How does a small helical protein cover a surface where oily and aromatic side chains lie among charged ones? Burying the first kind is usually favorable, while taking water from the second has a cost unless a suitable partner replaces it. That is the problem posed by this site on a DUF2004 domain-containing protein from Fusobacterium.

Here is the target: MIEKLCERKAGYLGFWAGNFKDVEDFYKYIQSFYCIFEGEEDEYNPEYNFLEKDFNKELEKIFSVEREWKEKFEEMFEEYFNRFEYDFGVTFDEDFQVCGSSEEPTDELEVLFKDWEELIEPIKKFLGKDKFDKKYNCFFGIPSCKYSGVIPKISNEWGELEFLGNVEENTFSNDIAEEYNC

And here is our starting design, a three-helix minibinder of 71 residues: SFRFLMKQVINIFFMYRFQVLRADEEAESEEDAERRRKELFGDLQEAIEELLAERGMDFDEFDELLDRHFR

The two are predicted to dock like this:
Amino acid sequence: MIEKLCERKAGYLGFWAGNFKDVEDFYKYIQSFYCIFEGEEDEYNPEYNFLEKDFNKELEKIFSVEREWKEKFEEMFEEYFNRFEYDFGVTFDEDFQVCGSSEEPTDELEVLFKDWEELIEPIKKFLGKDKFDKKYNCFFGIPSCKYSGVIPKISNEWGELEFLGNVEENTFSNDIAEEYNC
Amino acid sequence: SFRFLMKQVINIFFMYRFQVLRADEEAESEEDAERRRKELFGDLQEAIEELLAERGMDFDEFDELLDRHFR
């Protein structure tokens, strides 16, 4: 039985925070579409596409039993995920996400959430205090998501991103949860 | 919508992928690892078939849908 990594759950925000040396790399990490095969588009940057080096090895191992299925998954992956989704094993709709960054790492919620002030009170409640335990320069949230935390953190040469937990909040309209219910 | 179906299938694949990685770490030999991967692949097939069945679709119909989309 395949174990679920994420539950679509109204009233929850899956919440990550991290530090990227260049915040533009953070935005590419969560918003760039990567081809998992050797095709490229003008906006595609192979230096940020960790998948070319490691994912092909993983595909060969994973599909060593059934190579026909490798081809099917290659087709599906050409347009439909980004590096964040691959690293944490969670999918999201790019139209229904929240994210932000600061020039310098900060533990101050008012600085990090300057463009998303409605998240400050839910995050305070989640933390049980007014500040983070460490400084971050970026955050990412998936509405209507309870992530399992199976991959708690990634680190690479561009930065790191850490799952902090599933935050109770009802700030955002949640059409995506209804669309994922079959 | 086709976009959301693809995201759901990819999500199942990610669940399968992480279980394969864990099975490889826990396996006592390459033979044991291969056996675990075969079992997990059967679970992947079942999960995808269940998702498709909820949409009134079998695998051959899904394969045709992919061909039309990526033609």
């Amino acid at each position: 039985m395949i174990e679920k990594l994420c539950e679509r759950k109204a009233g929850y925000l899956g919440f990550w925070a991290g530090n990227f040396k260049d915040v533009e790399d953070f935005y590419k990490y969560i918003q760039s579409f990567y081809c998992i095969f050797e095709g490229e588009e003008d906006e595609y940057n192979p230096e940020y596409n960790f998948l070319e080096k490691d994912f092909n090895k993983e595909l060969e191992k994973i599909f060593s039993v059934e190579r026909e299925w490798k081809e099917k998954f290659e087709e599906m992956f050409e347009e439909y995920f980004n590096r964040f989704e691959y690293d944490f094993g969670v999918t999201f709709d790019e139209d229904f996400q929240v994210c932000g960054s600061s020039e310098e790492p900060t533990d101050e919620l008012e600085v990090l959430f300057k463009d998303w002030e409605e998240l400050i009170e839910p995050i305070k409640k989640f933390l049980g205090k007014d500040k983070f335990d460490k400084k971050y320069n970026c955050f990412f949230g998936i509405p209507s998501c309870k992530y399992s935390g199976v991959i708690p953190k990634i680190s690479n040469e561009w930065g790191e991103l850490e799952f902090l937990g599933n935050v109770e909040e009802n700030t955002f309209s949640n059409d995506i949860a209804e669309e994922y219910n079959c | 919508s086709f976009r959301f179906l693809m995201k759901q299938v990819i999500n199942i694949f990610f669940m399968y992928r992480f279980q394969v990685l864990r099975a490889d770490e826990e396996a006592e030999s390459e033979e044991d690892a291969e056996r675990r991967r075969k079992e997990l692949f059967g679970d992947l097939q079942e999960a995808i078939e269940e998702l498709l069945a909820e949409r009134g679709m079998d695998f051959d119909e899904f394969d045709e849908l992919l061909d039309r989309h990526f033609r």

We will follow a ranked series of candidates, each made from the running best and compared with it. The structures and binding effects all come from a model's predictions, so experiments might tell a different story. Every replacement is in the binder, and the partners that a binder residue touches are always the target's.

## I10A and Q45M

We begin with I10A in the first helix and Q45M in the second. Ile10 lies against the target's Phe77, Tyr80 and Thr91, and Gln45 against Trp69.

Predicted affinity is essentially unchanged, so we keep the starting design. Ala10 trades those partners for Phe81, while Met45 stays on Trp69. Both replacements may be tolerated, or their effects may cancel.

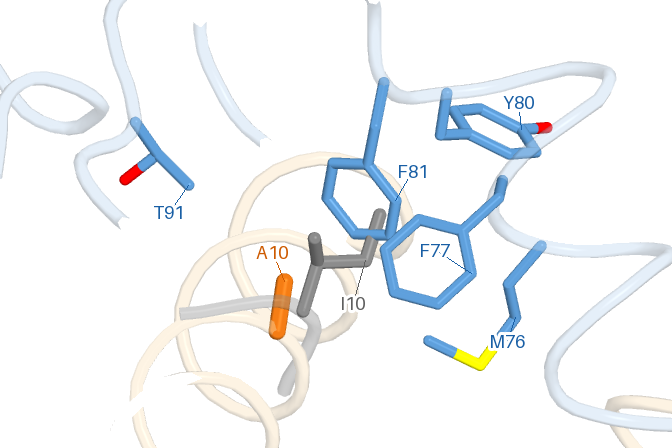
I10A near target Phe77, Tyr80, Phe81 and Thr91, with the old side chain in gray, the new one in orange and target residues in blue. Each close-up shows one of several predicted models, with close polar atoms joined by dashes; some don't hold up in repeat predictions, and the text doesn't count them.

## D24F and L44F

Next come D24F and L44F. Asp24, in the first helix, forms a salt bridge with the target's Lys61, and Leu44, in the second, touches Phe73.

Predicted affinity increases greatly, and this becomes the running best. Phe24 rests against Lys61, while Phe44 reaches Phe63 and Trp69 as well as Phe73. A ring plausibly fills this aromatic patch better than leucine, and lysine's long carbon chain can also support a ring. We cannot divide the credit between the two.

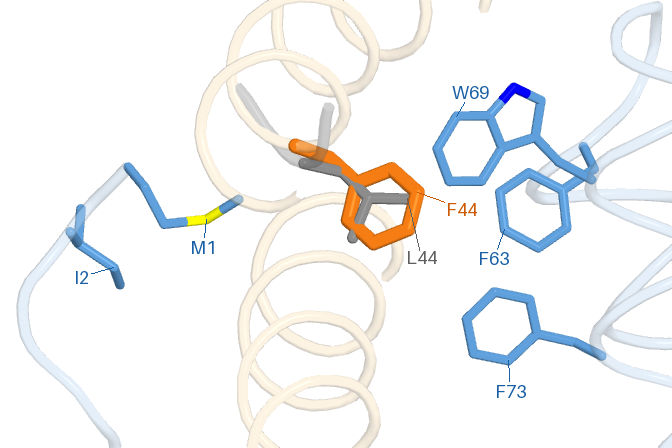
L44F among target Phe63, Trp69 and Phe73.

## R17I

Now consider R17I in the first helix. Arg17 lies along the target's Ile62, forms a salt bridge with Glu58 and hydrogen-bonds to the backbone of Tyr86.

This candidate is a far poorer predicted binder. The model cannot place it reliably, so we have no new contacts to inspect. Isoleucine has neither a charge nor a side-chain hydrogen-bond donor, which may explain the loss.

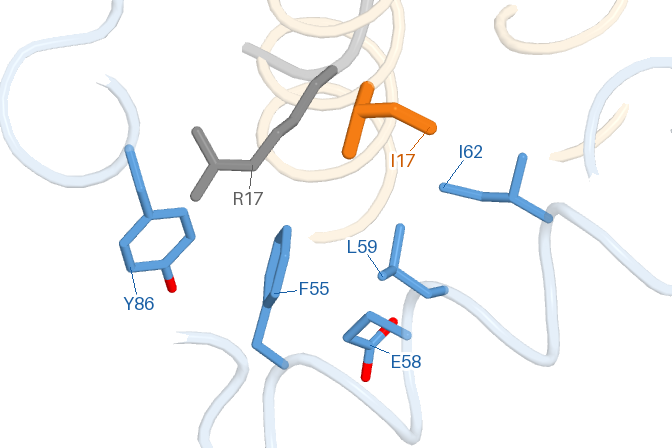
R17I beside target Glu58, Ile62 and Tyr86.

## R17T

R17T puts a small polar residue in place of the same arginine, the partner of target Glu58, Ile62 and Tyr86.

Predicted affinity is much lower. The binder shifts on the target, and Thr17 touches Ile62 and Val65. Threonine can form hydrogen bonds, but it is uncharged and probably too short to reach arginine's polar partners.

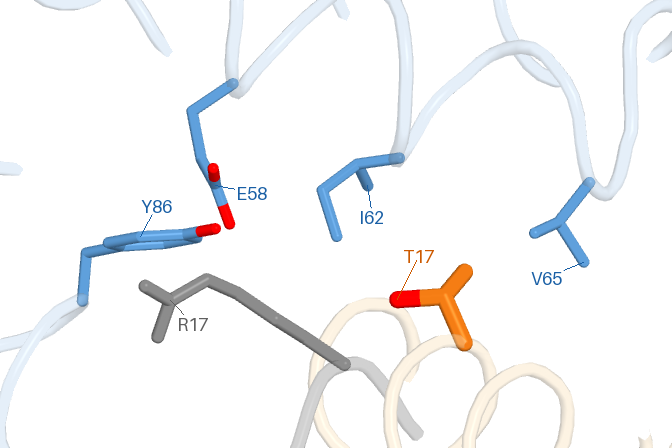
R17T with target Glu58, Ile62, Val65 and Tyr86.

## R37S and D67Y

Here we combine R37S and D67Y. From the second helix, Arg37 hydrogen-bonds to the target's Ser64 and Ile62 backbone and pairs with Glu66. Asp67, in the third, only grazes Lys72.

The pair is expected to reduce affinity. Neither new residue holds a lasting contact, and the binder's Glu34 also loses its hydrogen bond to Ser64. Losing the arginine's network seems the likelier cause, although neither replacement is tested alone.

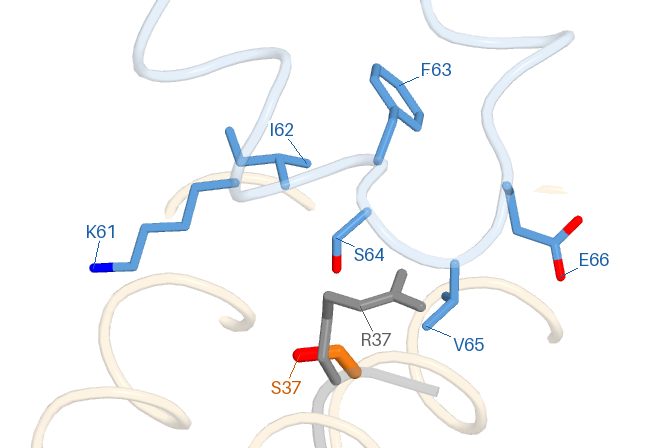
R37S near target Ile62, Ser64 and Glu66.

## F4R

F4R sits early in the first helix, where Phe4 leans on the target's Glu179 and Tyr180.

We get a better predicted binder, and F4R is carried forward. Arg4 keeps the contact with Tyr180. A positive charge may suit this acidic neighborhood, though Arg4 shows no salt bridge in this candidate.

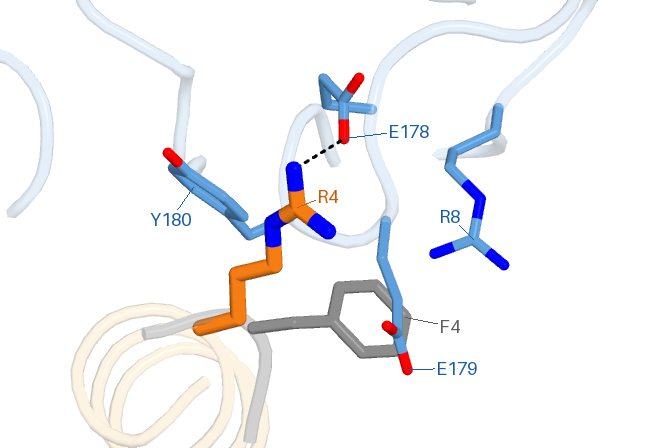
F4R beside target Glu179 and Tyr180.

## R3I

One position earlier is R3I. The binder's Arg3 touches the target's Tyr80 and makes a salt bridge with Glu94.

Predicted affinity decreases. Ile3 still meets Tyr80 but cannot pair with Glu94, which suggests that the charge contributes something beyond the contact with the ring.

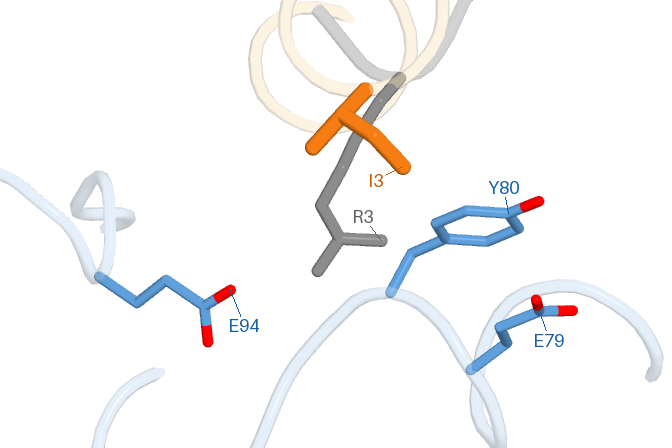
R3I with target Tyr80 and Glu94.

## F14E

F14E changes the middle of the first helix. Phe14 spreads across the target's Phe81, Glu85, Tyr86, Gly89, Val90 and Thr91.

Predicted affinity stays about level, and the running best stands. Glu14 retains only Phe81 and Gly89. Elsewhere the binder's Arg3 gains a salt bridge to Asp95, which might compensate, but the contacts do not really explain why such a different side chain is tolerated.

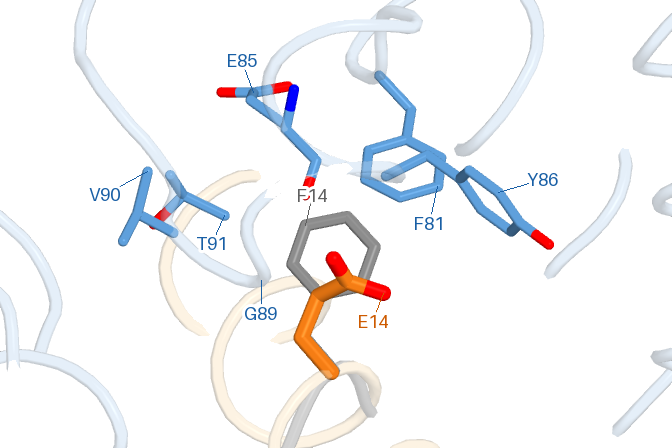
F14E against target Phe81, Glu85, Tyr86 and Gly89.

## M15A

Next door, M15A shortens a methionine that lies against Ile2 and Lys4, near the target's amino terminus.

Predicted affinity is higher, making this the running best. Ala15 only brushes that segment, while the binder's Tyr16 gains contact with Ile2, Phe18 with Ile151, and Lys7 with Glu94. Removing bulk may let other side chains settle more favorably.

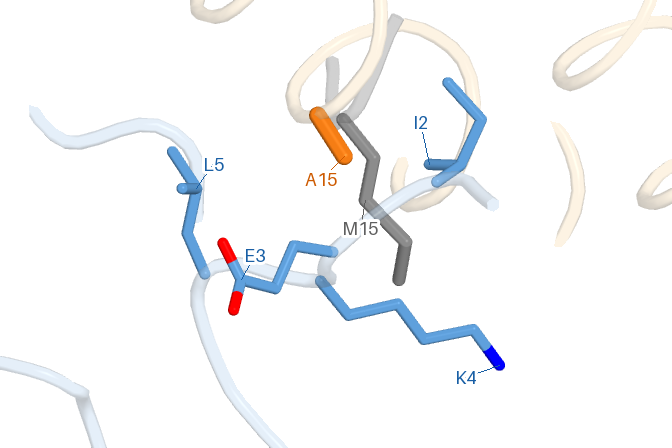
M15A alongside target Ile2, Glu3, Lys4 and Leu5.

## N11Q

N11Q lengthens a first-helix side chain by one carbon. Asn11 makes only glancing contact with the target's Lys4, Cys6, Gly89 and Thr91.

There is no appreciable change in predicted affinity, and we keep asparagine. Gln11 touches Cys6 and Val90 and hydrogen-bonds to Gly89 and Thr91. Those bonds may only repay the cost of shedding water and fixing a longer side chain in place.

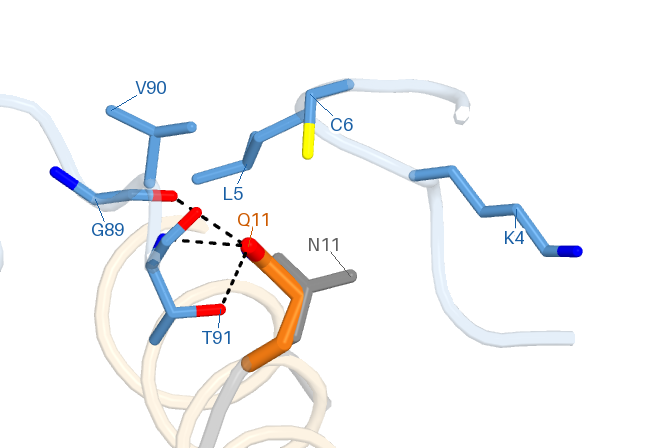
N11Q near target Cys6, Gly89, Val90 and Thr91.

## M6L and A33R

This candidate carries M6L and A33R. Met6, in the first helix, sits against the target's Phe77 and Tyr80, while Ala33, in the second, has no consistent partner.

The result is a poorer predicted binder. Leu6 keeps Tyr80 but exchanges Phe77 for Met76, and Arg33 finds no stable contact. Branched leucine may fit these rings less well than flexible methionine, though the added arginine could also matter.

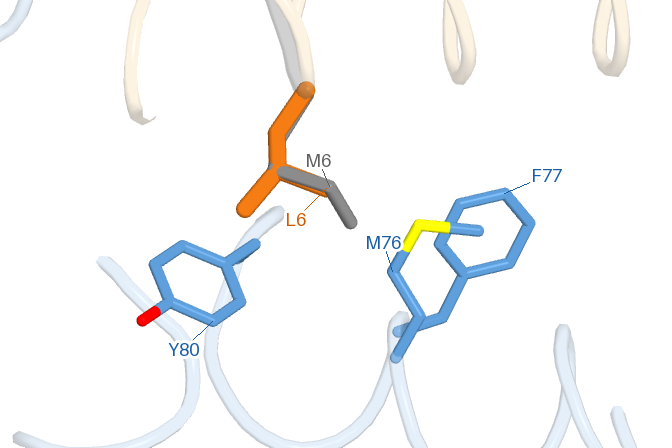
M6L among target Met76, Phe77 and Tyr80.

## R17E

R17E reverses a charge. In the running best, Arg17 pairs with the target's Glu58, touches Ile62 and hydrogen-bonds to both the backbone and side chain of Tyr86.

Predicted affinity decreases sharply. Glu17 still touches Ile62, but the bonds to Tyr86 are gone and its negative charge sits near Glu58. Repulsion probably compounds the loss of arginine's interactions.

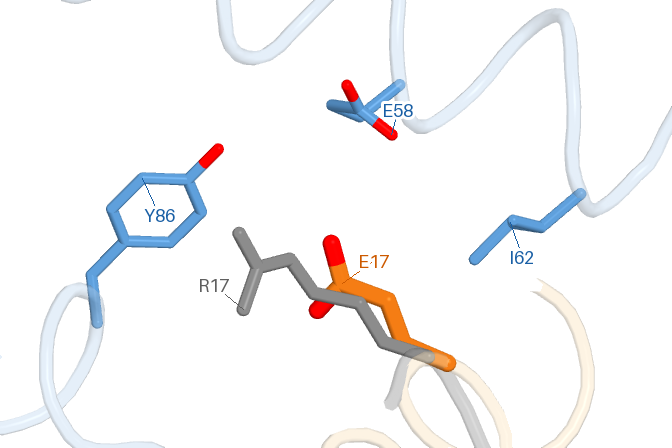
R17E facing target Glu58, Ile62 and Tyr86.

## E34H

On the second helix, E34H replaces a glutamate that hydrogen-bonds to the target's Ser64.

The two designs are comparable predicted binders, so the glutamate stays. His34 makes no persistent contact with the target. That hydrogen bond apparently contributes little, perhaps because water serves the serine equally well.

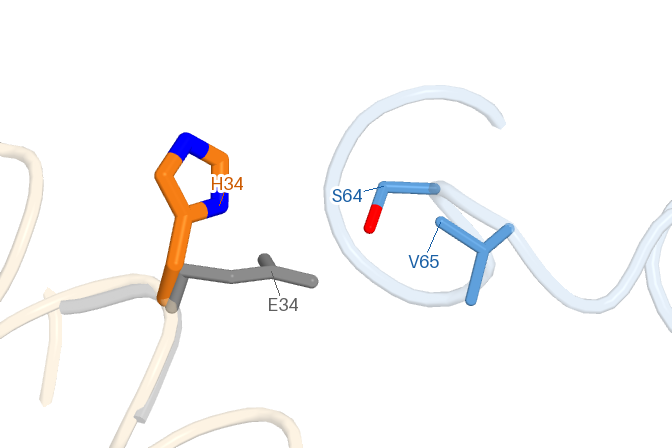
E34H near target Ser64 and Val65.

## M6S

We return to the binder's Met6 and its partners, Phe77 and Tyr80, with M6S alone.

This replacement is expected to reduce affinity. Ser6 reaches only Tyr80, and the binder's Leu66 also loses touch with Phe77. Together with the leucine candidate, this suggests that a long, flexible, nonpolar side chain suits the position.

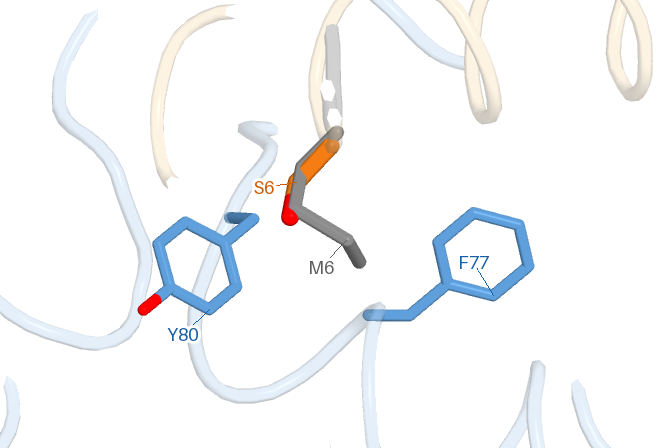
M6S beside target Phe77 and Tyr80.

## F13W and R17V

F13W and R17V lie one helical turn apart. Phe13 nestles among the target's Leu59, Ile62, Phe63 and Phe73, and Arg17 engages Glu58, Ile62 and Tyr86.

Predicted affinity is far lower, and no trustworthy bound arrangement emerges. Given the other replacements of Arg17, its loss could account for this alone, so we learn little about tryptophan at position 13.

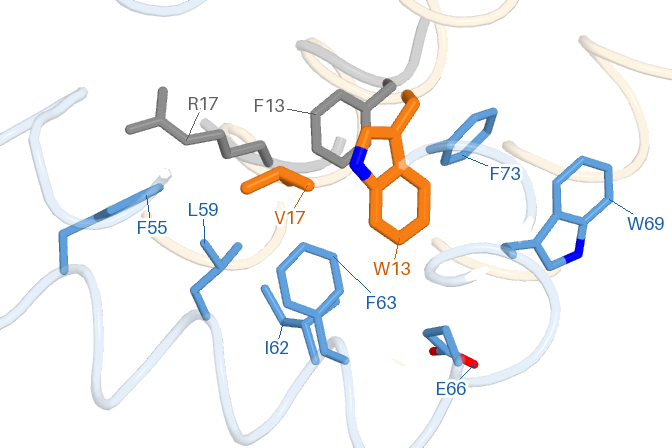
F13W and R17V with target Leu59, Ile62, Phe63 and Phe73.

## K7N and F59V

Now take K7N with F59V. Lys7, in the first helix, forms salt bridges with the target's Glu85 and Glu94, hydrogen-bonds to the backbones of Tyr80 and Phe92, and touches Thr91. Phe59, in the third, rests on Trp69.

Together they lower predicted affinity. Asn7 keeps only Thr91, and Val59 has no regular partner. Both new side chains seem too short for the old interactions, and asparagine also lacks the charge. Either loss, or both, could be responsible.

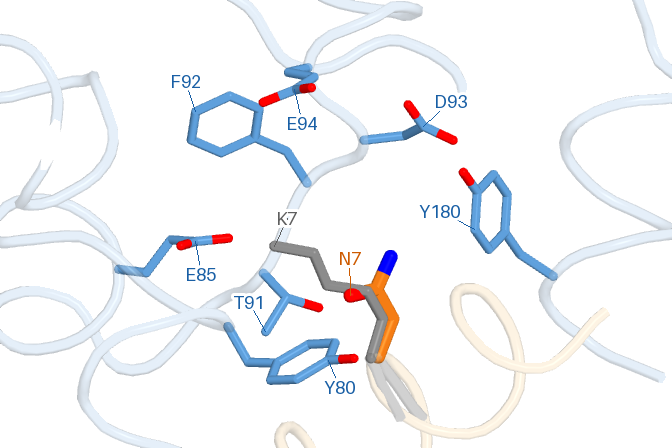
K7N among target Tyr80, Glu85, Thr91, Phe92 and Glu94.

## F14I

F14I puts a branched hydrocarbon where the binder's Phe14 covers the target's Phe81, Glu85, Tyr86 and the loop from Gly89 to Thr91.

This candidate is a poorer predicted binder. Ile14 keeps Phe81, Glu85 and Gly89. Lost contact cannot be the whole explanation, since glutamate also sheds partners and is tolerated. Branching next to the backbone may fit badly here, although the glutamate candidate also differs in lacking M15A.

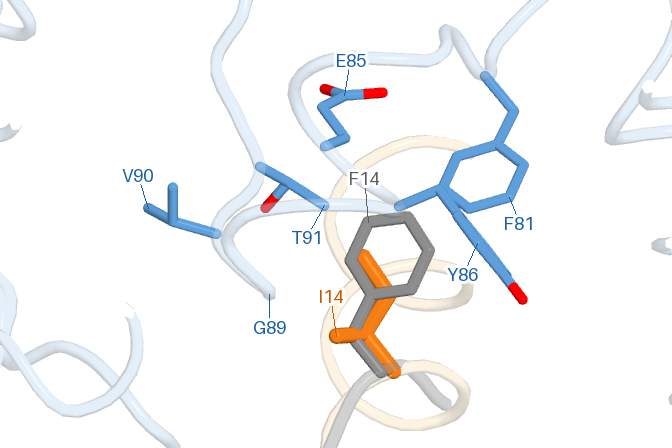
F14I against target Phe81, Glu85, Tyr86 and Gly89.

## What the predictions favor

The best design of the series carries F4R, M15A, D24F and L44F. Its predicted affinity is far higher than that of the start, and its interface is modelled with confidence.

Its sequence is: SFRRLMKQVINIFFAYRFQVLRAFEEAESEEDAERRRKELFGDFQEAIEELLAERGMDFDEFDELLDRHFR

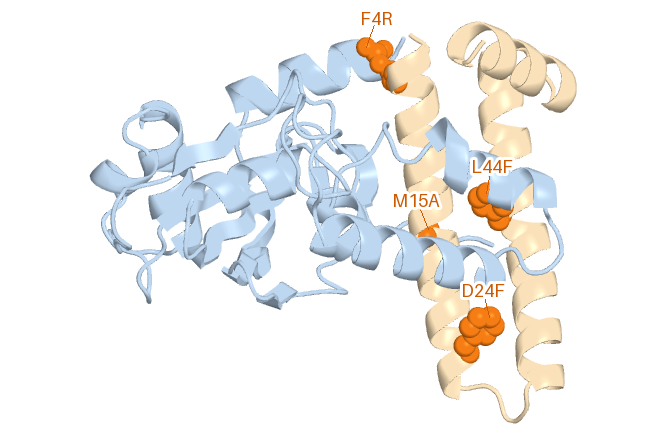
The whole final complex, with the target in pale blue, the binder in pale orange and the side chains from F4R, M15A, D24F and L44F as orange spheres.

So what does this target want? The predictions favor long, positively charged side chains facing its acidic residues. The clearest case is the binder's Arg17, which joins target Glu58 and Tyr86, since every candidate without it fares far worse. Arginine is also preferred at binder position 3, facing Glu94, and at position 4, which pairs with Glu179 in the final design. The binder's Lys7 and Arg37 look worth keeping, though that evidence comes from paired replacements.

For the nonpolar surface, the predictions favor phenylalanines at binder positions 24 and 44, taken together, against Lys61 and the patch around Phe63 and Trp69. They favor methionine at position 6, against Phe77 and Tyr80, and a small residue at position 15, beside the target's amino terminus. The binder's Phe13 and Phe14 both make broad contact, but the first is never varied alone, and the second can give way to glutamate.

The changes to avoid are removing those positive charges, putting an acid at position 17, shrinking position 6 to serine and placing isoleucine at position 14. And as binder positions 11 and 34 show, gaining or losing a hydrogen bond need not move predicted affinity.